# Design review: an antibody Fv against COA8

## The starting design and how it sits

The target is human cytochrome c oxidase assembly factor 8 (COA8), and the binder is an antibody Fv. Every structure and binding outcome here is predicted, and none comes from an experiment.

Target sequence: APERGAERRDTAPSGVSRFCPPRKSCHDWIGPPDKYSNLRPVHFYIPENESPLEQKLRKLRQETQEWNQQFWANQNLTFSKEKEEFIHSRLKTKGLGLRTESGQKATLNAEEMADFYKEFLSKNFQKHMYYNRDWYKRNFAITFFMGKVALERIWNKLKQKQKKRSN

Starting design: VH: EVQLVESGGGLVQPGRSLRLSCAASGFTFSGYGMNWVRQAPGKGLEWVSYISAVGGHTEYADSVQGRFTISRDNGKNSLYLQMNSLRAEDTALYFCAKDYEGISWSFDYWGQGTMVTVSS VL: QSELTQPRSVSGSPGQSVTISCTGTSSNIEAGLNVHWYQQHPGKAPKLLISDNSERPSGVPDRFSGSKSGNTASLTISGLQAEDEADYYCQSYDSSLDAHVFGTGTDVTVL

Predicted structure:
């Protein structure tokens, strides 16, 4: 469903990943991974007769997506930056250059890199705890409103049946 | 401890501009939508503007649409309201307010307010 | 309409219960959107008392309770105390205005 319009084939031209939603989709759809967050954005359909509950649900989903993409984009950039800084610092401490004799970037072995991963996780532990709490709160609320919209749609169908019978 | 501190209010003439600021601390500012709410002297509460946690979505009351611009700087934990073409009816105490839990669209922490008076 | 309807004032004696009503429209409360309640003492900022119809944020006494039925939300203050004398506002989102709307406000007096 969400991918058919965008991936008919075609995906962006060779070497370029660019999101290009269908012009007249009647469905939500999922685009390609965002460069920075690696998350796939959902592009939301807005029907002409969107109810107040449907509008709130859509806005809540849109805001949650923006929030999630921003968090992971920031975390991915921070991780890459701190990883390079850690490698540079440890190479310097060992008296080694930033490049090997062949010109390739010098690296650290798995045991040395494990120190980085441990330090990064420890440093960011509380931030990720708050992110997880907020993620579950947002998704629970979204699920709750999805249920309310579903009930509203069932109720509207029943009202249409009653109206036909009484006419 | 969550704190919101507004500033930038004052006395201005009709047609002029004013910029309000709200400094936030004690919570992860970038995780929450933020609002401006105003209260004219002796009157009730009136919602003015909203900006989503990341800043990608803004909303304005009809009475200020086109004249006011809400913005935020998540790097400085600051919320702003640029108020242009001010009118006498904009006279009010302006509060910044934080969304409750980021999702409920209710406002759990408010600042003390900054007074804006628009008069000749 | 840009306001939810509340009674202008309500009074009660210490220890009694008072109920404040909040009536909306088809673009807010009647449509199933949530209602929130605030208390405001003179010269002070509003304080969130009830979120999402009936949820009490941390630190709000359990004598404050909220409910919603149809197009009307209610805030009930049981065991009324002197410090409950304040203005009370309801609030909801309005889809036709694409805006948050507050109630007209209710002045609670403790006799």
């Amino acid at each position: 469903a969400p991918e058919r319009g965008a991936e008919r084939r075609d995906t962006a031209p060779s070497g370029v990943s660019r999101f290009c939603p269908p012009r007249k989709s009647c469905h939500d759809w999922i685009g390609p991974p965002d460069k920075y967050s690696n998350l796939r954005p959902v592009h939301f359909y807005i029907p002409e007769n969107e109810s107040p509950l449907e509008q709130k649900l859509r806005k809540l989903r849109q805001e949650t997506q923006e929030w999630n993409q921003q968090f992971w984009a920031n975390q991915n950039l921070t991780f890459s930056k701190e990883k390079e800084e850690f490698i540079h610092s440890r190479l310097k401490t060992k008296g080694l250059g930033l490049r090997t004799e062949s010109g390739q970037k010098a690296t650290l072995n798995a045991e040395e890199m494990a120190d980085f991963y441990k330090e990064f996780l420890s440093k960011n532990f509380q931030k990720h705890m708050y992110y997880n709490r907020d993620w579950y709160k947002r998704n629970f609320a979204i699920t709750f409103f999805m249920g309310k919209v579903a009930l509203e749609r069932i109720w509207n169908k029943l009202k249409q049946k009653q109206k036909k019978r009484s006419n | 401890e969550v704190q919101l501190v507004e500033s930038g209010g004052g006395l201005v003439q009709p047609g002029r501009s004013l910029r309000l600021s709200c400094a936030a601390s004690g919570f992860t500012f970038s995780g929450y939508g933020m609002n401006w709410v105003r209260q004219a002297p002796g009157k009730g509460l009136e919602w003015v503007s909203y900006i989503s946690a990341v800043g990608g979505h803004t909303e304005y009351a009809d009475s200020v649409q086109g004249r006011f611009t809400i913005s935020r700087d998540n790097g400085k934990n600051s919320l702003y309201l640029q108020m242009n073409s001010l009118r006498a009816e904009d006279t009010a105490l302006y509060f910044c307010a934080k969304d409750y839990e980021g999702i409920s669209w209710s406002f759990d922490y408010w600042g003390q307010g900054t007074m804006v008076t628009v008069s000749s | 309409q840009s306001e939810l309807t509340q009674p202008r004032s309500v009074s009660g004696s210490p220890g009694q219960s008072v109920t404040i009503s909040c009536t909306g429209t088809s673009s807010n409360i009647e449509a199933g959107l949530n209602v929130h309640w605030y208390q405001q003492h003179p010269g002070k900022a509003p304080k969130l008392l009830i979120s999402d119809n009936s949820e009490r944020p941390s630190g709000v006494p359990d004598r404050f309770s909220g409910s919603k039925s149809g197009n009307t939300a209610s805030l009930t203050i049981s065991g009324l105390q002197a410090e409950d004398e304040a203005d009370y506002y309801c609030q909801s989102y309005d889809s036709s205005l694409d805006a948050h709307v507050f109630g007209t406000g209710t002045d609670v007096t403790v006799l």

Numbering runs sequentially along each chain. Binder residues are marked heavy-chain or light-chain.

The Fv sits on a helical surface. In CDR-H2, heavy-chain Tyr50, Ser52 and Val54 cover target Glu63, Glu66 and Gln70. In CDR-H3, heavy-chain Trp105 rests against target Lys56 and Lys59, while heavy-chain Ile103 reaches target Lys137 and Arg138. Heavy-chain Glu59 and light-chain Asp98 both form salt bridges with target Lys59, and light-chain Ala31, Leu33 and Ser95 gather around target Pro52.

Each step modifies the parent sequence, meaning the best design so far, and is judged against it.

## The light-chain loops and CDR-H3

Step 1 changes light-chain Ala31 to Ile and Ser95 to Leu. Benchmarked against the parent sequence, the variant ranks far lower for predicted binding. Both original residues, in CDR-L1 and CDR-L3, lie against target Pro52. Larger side chains may crowd that spot, but the variant has no reliable pose from which to read contacts. Both changes are dropped.

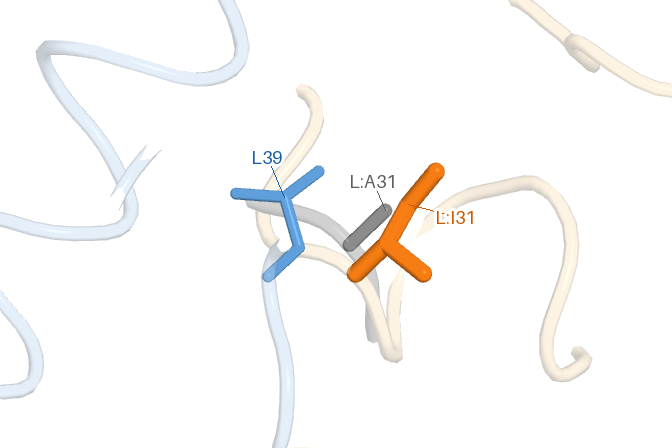
Light-chain Ala31 to Ile, with the old binder overlaid on the new pose, showing the old side chain in gray, the new one in orange and target Leu39 in blue. The close-ups each come from a single predicted structure, whose polar contacts are dashed; a bond that most other predictions lack is treated as absent in the text.

Step 2 changes heavy-chain Gly102 to Phe and light-chain Asn34 to Asp. After these changes, the binder is predicted to bind tighter. The glycine only grazes target Arg138, whereas the ring lies against target Leu60, Arg138, Ala141 and Ile142. Next door, heavy-chain Ile103 moves to target Ala141 and Phe145 and gains a backbone hydrogen bond to target Lys56. Light-chain Asp34 makes little contact, so covering nonpolar surface with the ring is the likelier explanation, though the changes are not separated. Both carry forward.

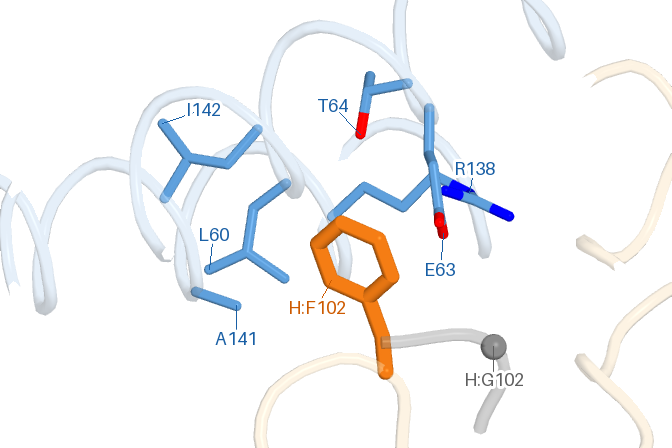
Heavy-chain Gly102 to Phe, with target Leu60, Arg138, Ala141 and Ile142.

Step 3 changes light-chain Ala31 to Ile alone. In this model, the change appears to leave the binder far worse at binding the target. Isoleucine still touches target Pro52, but heavy-chain Phe102 loses target Leu60 and Ile142, and the backbone bond to target Lys56 disappears. Extra bulk in CDR-L1 may shift how the whole Fv sits. Alanine stays.

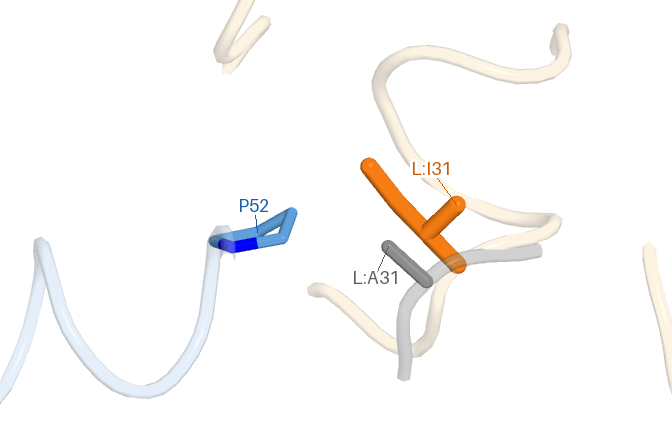
Light-chain Ala31 to Ile, with target Pro52.

Step 4 changes heavy-chain Ile103 to Asn. All told, the variant is predicted to bind the target about as strongly as the parent sequence. Isoleucine contacts target Ala141, Phe144 and Phe145, while asparagine contacts target Leu60 and Ala141. Both bond to target Lys56 through the backbone. The contacts with the two phenylalanines therefore seem dispensable. The change is not kept.

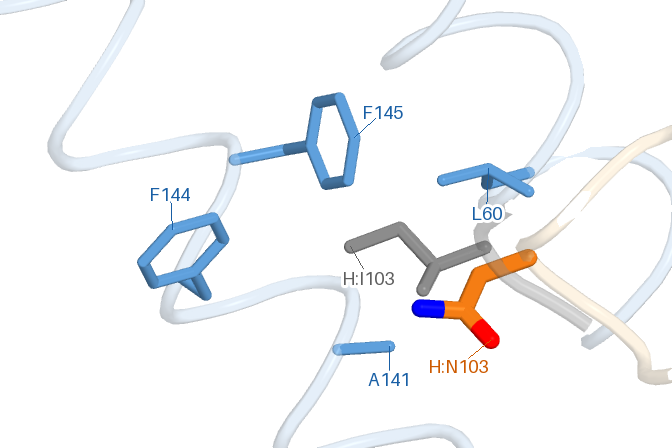
Heavy-chain Ile103 to Asn, with target Leu60, Ala141, Phe144 and Phe145.

Step 5 changes heavy-chain Ile103 to Gly. For this variant, the predicted affinity improves. The side-chain contacts vanish, the backbone bond to target Lys56 remains, and light-chain Tyr93 gains a hydrogen bond to target Gln55. A small, flexible residue may let the surrounding loops settle closer. Glycine joins the parent sequence.

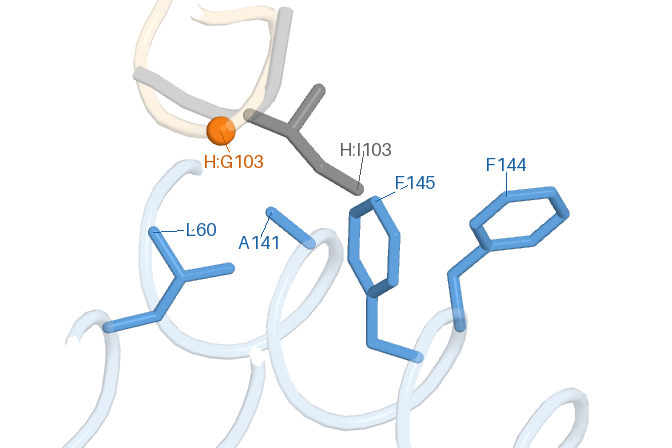
Heavy-chain Ile103 to Gly, with target Leu60, Ala141, Phe144 and Phe145.

## CDR-H2 and the loops around it

Step 6 changes heavy-chain Gly56 to Lys and His57 to Ala, plus light-chain Ser95 to Val. Set against the parent sequence, the variant ranks lower for predicted binding. The lysine reaches target Glu66 without forming a salt bridge, the alanine lacks the histidine's backbone bond to that glutamate, and the valine keeps the contact with target Pro52. Heavy-chain Phe102 also leaves its nonpolar partners. No single change can be blamed, and all are dropped.

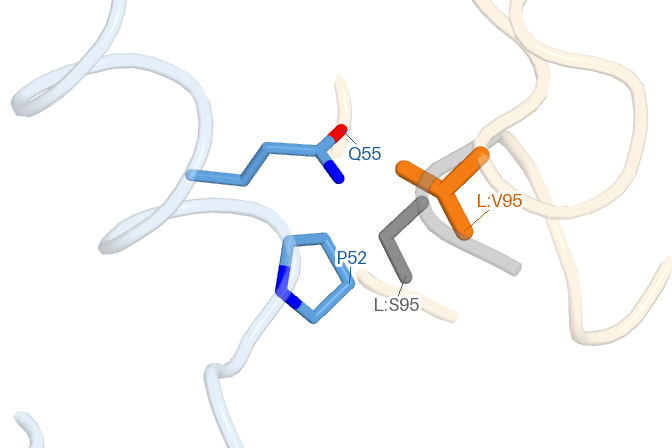
Light-chain Ser95 to Val, with target Pro52 and Gln55.

Step 7 changes heavy-chain His57 to Lys, Glu59 to Ile and Phe102 to Val. Afterward, the binder is expected to bind much as before. The lysine forms a salt bridge with target Glu66, while the isoleucine forfeits the one with target Lys59. Of the ring's partners, valine retains only target Arg138. Gains and losses may cancel, and the parent sequence stands.

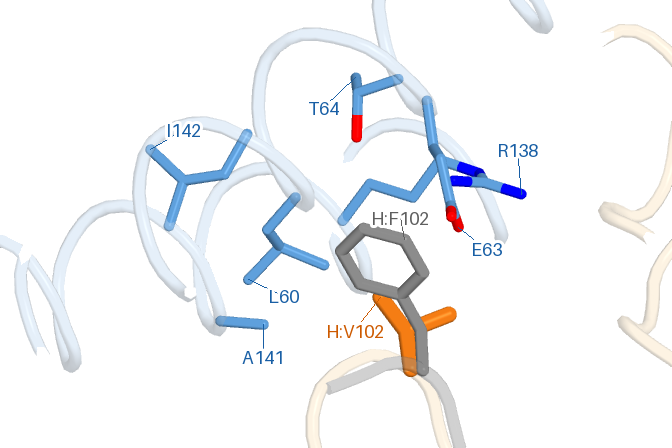
Heavy-chain Phe102 to Val, with target Leu60, Arg138, Ala141 and Ile142.

Step 8 changes heavy-chain Tyr50 to His, Phe102 to Ala and Gly103 to Asp. As modelled, the combination appears to leave the binder worse at binding the target. The shorter histidine loses tyrosine's hydrogen bond to target Glu63, and alanine touches only target Arg138. Aspartate keeps the backbone bond but places a charge against nonpolar target Ala141 and Phe145. Any of these could contribute, and none is kept.

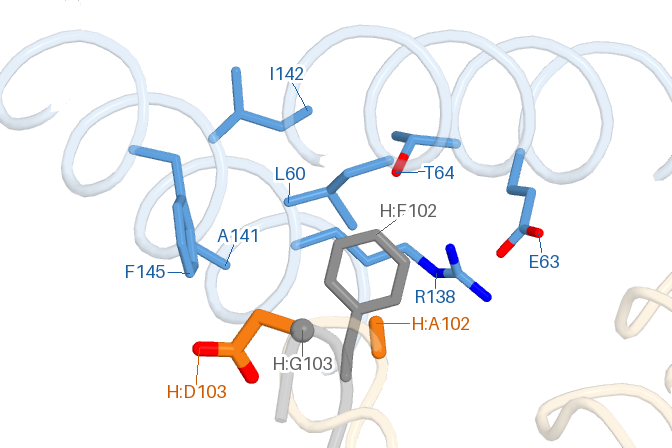
Heavy-chain Phe102 to Ala and Gly103 to Asp, with target Leu60, Arg138, Ala141 and Phe145.

Step 9 changes heavy-chain Gly31 to Ser, Val54 to Ser and His57 to Arg. Overall, the variant is predicted to bind the target slightly more strongly. Where glycine has no lasting contact, heavy-chain Ser31 in CDR-H1 hydrogen-bonds to target Asp134 and, through the backbone, Arg138. Heavy-chain Ser54 gives up target Trp67 but adds a backbone bond to target Gln70. The arginine lies along target Gln62 and replaces a backbone bond to target Glu66 with a salt bridge.

These polar residues plausibly suit their polar surroundings, though their separate shares are unknown. Meanwhile, heavy-chain Phe102 trades its nonpolar partners for target Asp134 and Lys137. All three changes carry forward.

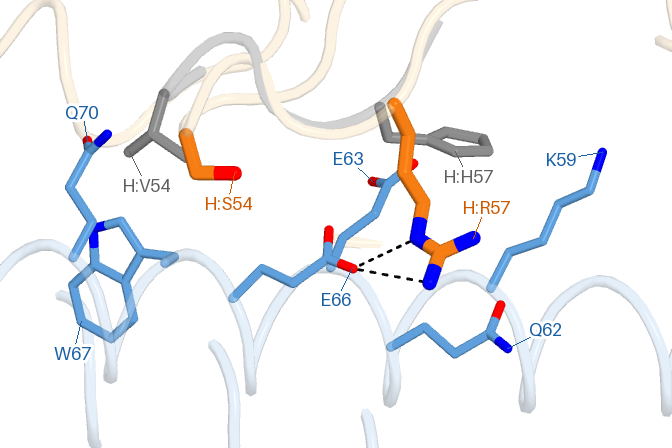
Heavy-chain Val54 to Ser and His57 to Arg, with target Gln62, Glu66, Trp67 and Gln70.

## The tip of CDR-H3

Step 10 changes heavy-chain Gly103 to Trp. For this variant, the computed affinity declines. Tryptophan keeps the backbone bond to target Lys56 and adds contact with target Lys137 and Ala141, but heavy-chain Ser31 loses its bond to target Arg138, and heavy-chain Arg57 approaches the like charge of target Lys59. The large ring may push the other loops out of position. Glycine stays.

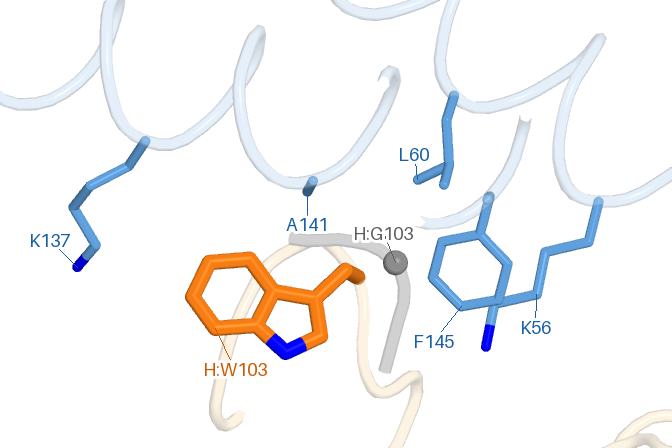
Heavy-chain Gly103 to Trp, with target Lys56, Lys137 and Ala141.

Step 11 changes heavy-chain Phe102 to Asn. Compared with the parent sequence, the variant ranks far lower for predicted binding. Phenylalanine lies across target Asp134, Lys137 and Arg138, whereas the asparagine variant cannot be placed with confidence. A small amide is probably a poor substitute for a ring against the long carbon stems of lysine and arginine. Phenylalanine is retained.

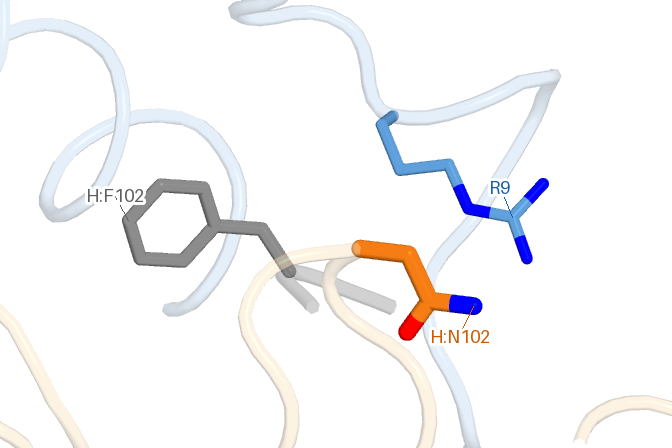
Heavy-chain Phe102 to Asn, with the old binder overlaid on the new pose and target Arg9 drawn.

## CDR-L1 beside target Pro52

Step 12 changes light-chain Leu33 to Tyr. After this change, the modelled binder likely binds tighter. Tyrosine preserves leucine's contact with target Pro52 and adds a hydrogen bond to target Gln55. Aromatic rings pair well with proline, and the hydroxyl offers glutamine a polar partner, which may explain the gain. Elsewhere, heavy-chain Thr28 gains a hydrogen bond to target Arg133, while heavy-chain Gly103 loses its bond to target Lys56. Tyrosine enters the parent sequence.

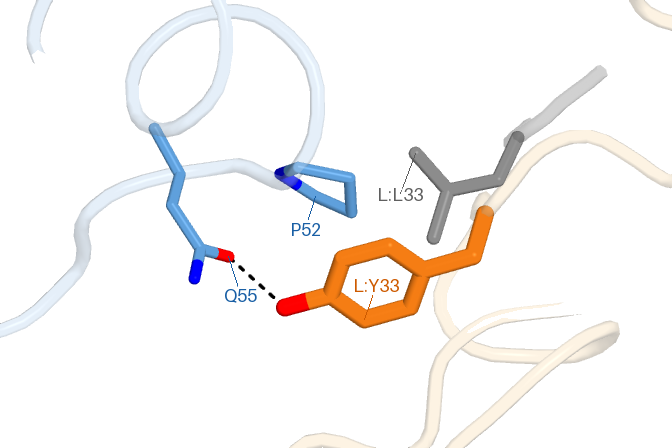
Light-chain Leu33 to Tyr, with target Pro52 and Gln55.

## The heavy chain at target Glu63 and Arg138

Step 13 changes heavy-chain Tyr50 to His and Phe102 to Trp. In this model, the pair appears to leave the binder worse at binding the target. Tryptophan keeps the same partners as phenylalanine. Histidine, however, only brushes target Glu63, losing the hydrogen bond there and the contact with target Lys59. Neither change is kept.

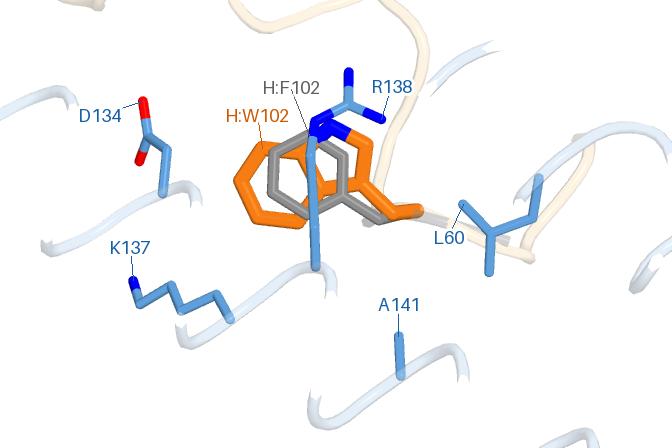
Heavy-chain Phe102 to Trp, with target Asp134, Lys137 and Arg138.

Step 14 changes heavy-chain Arg57 to Asn and Phe102 to Trp. All told, the variant's predicted binding is about the same. Tryptophan again holds the ring's contacts, while asparagine exchanges the salt bridge with target Glu66 for a hydrogen bond to target Glu63. Since tryptophan is tolerated here, histidine is the likelier cause of the decline in step 13. The parent sequence stands.

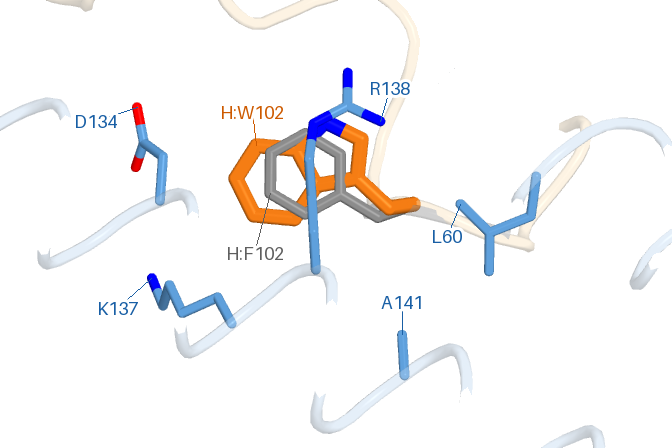
Heavy-chain Phe102 to Trp, with target Leu60, Asp134, Lys137, Arg138 and Ala141.

## The whole interface

The best design comes from step 12. It ranks far above the start for predicted binding, and its interface is modelled with confidence. It carries heavy-chain Gly31 to Ser, Val54 to Ser, His57 to Arg, Gly102 to Phe and Ile103 to Gly, with light-chain Leu33 to Tyr and Asn34 to Asp.

Final design: VH: EVQLVESGGGLVQPGRSLRLSCAASGFTFSSYGMNWVRQAPGKGLEWVSYISASGGRTEYADSVQGRFTISRDNGKNSLYLQMNSLRAEDTALYFCAKDYEFGSWSFDYWGQGTMVTVSS VL: QSELTQPRSVSGSPGQSVTISCTGTSSNIEAGYDVHWYQQHPGKAPKLLISDNSERPSGVPDRFSGSKSGNTASLTISGLQAEDEADYYCQSYDSSLDAHVFGTGTDVTVL

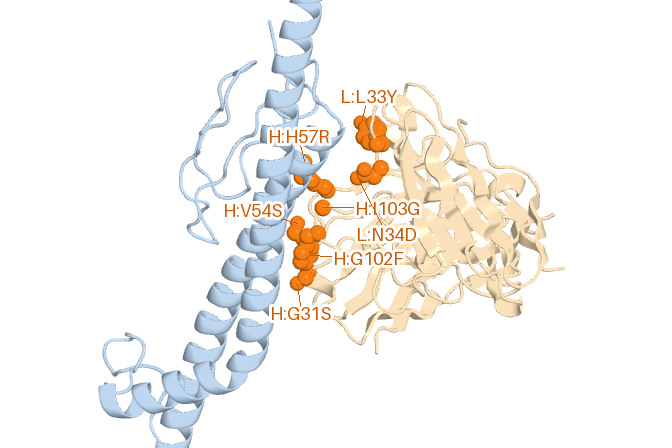
The final complex, with the target in pale blue, the binder in pale orange and side chains that differ from the start as orange spheres.

In CDR-H3, the predictions favor an aromatic ring at heavy-chain 102 against target Asp134, Lys137 and Arg138, followed by glycine at 103. Along target Gln62 to Gln70, they favor tyrosine at heavy-chain 50 and polar partners at heavy-chain 54 and 57, with heavy-chain Ser31 bonding to target Asp134, although this evidence comes from combined changes. At light-chain 33, they favor tyrosine spanning target Pro52 and Gln55.

The target's lysines take acidic and aromatic partners in the final model. Heavy-chain Glu59 pairs with target Lys59, light-chain Asp34 and Asp52 pair with target Lys56, and heavy-chain Trp105, never varied, rests against both lysines.

The predictions argue against isoleucine at light-chain 31, asparagine at heavy-chain 102, tryptophan at heavy-chain 103 and, less directly, histidine at heavy-chain 50.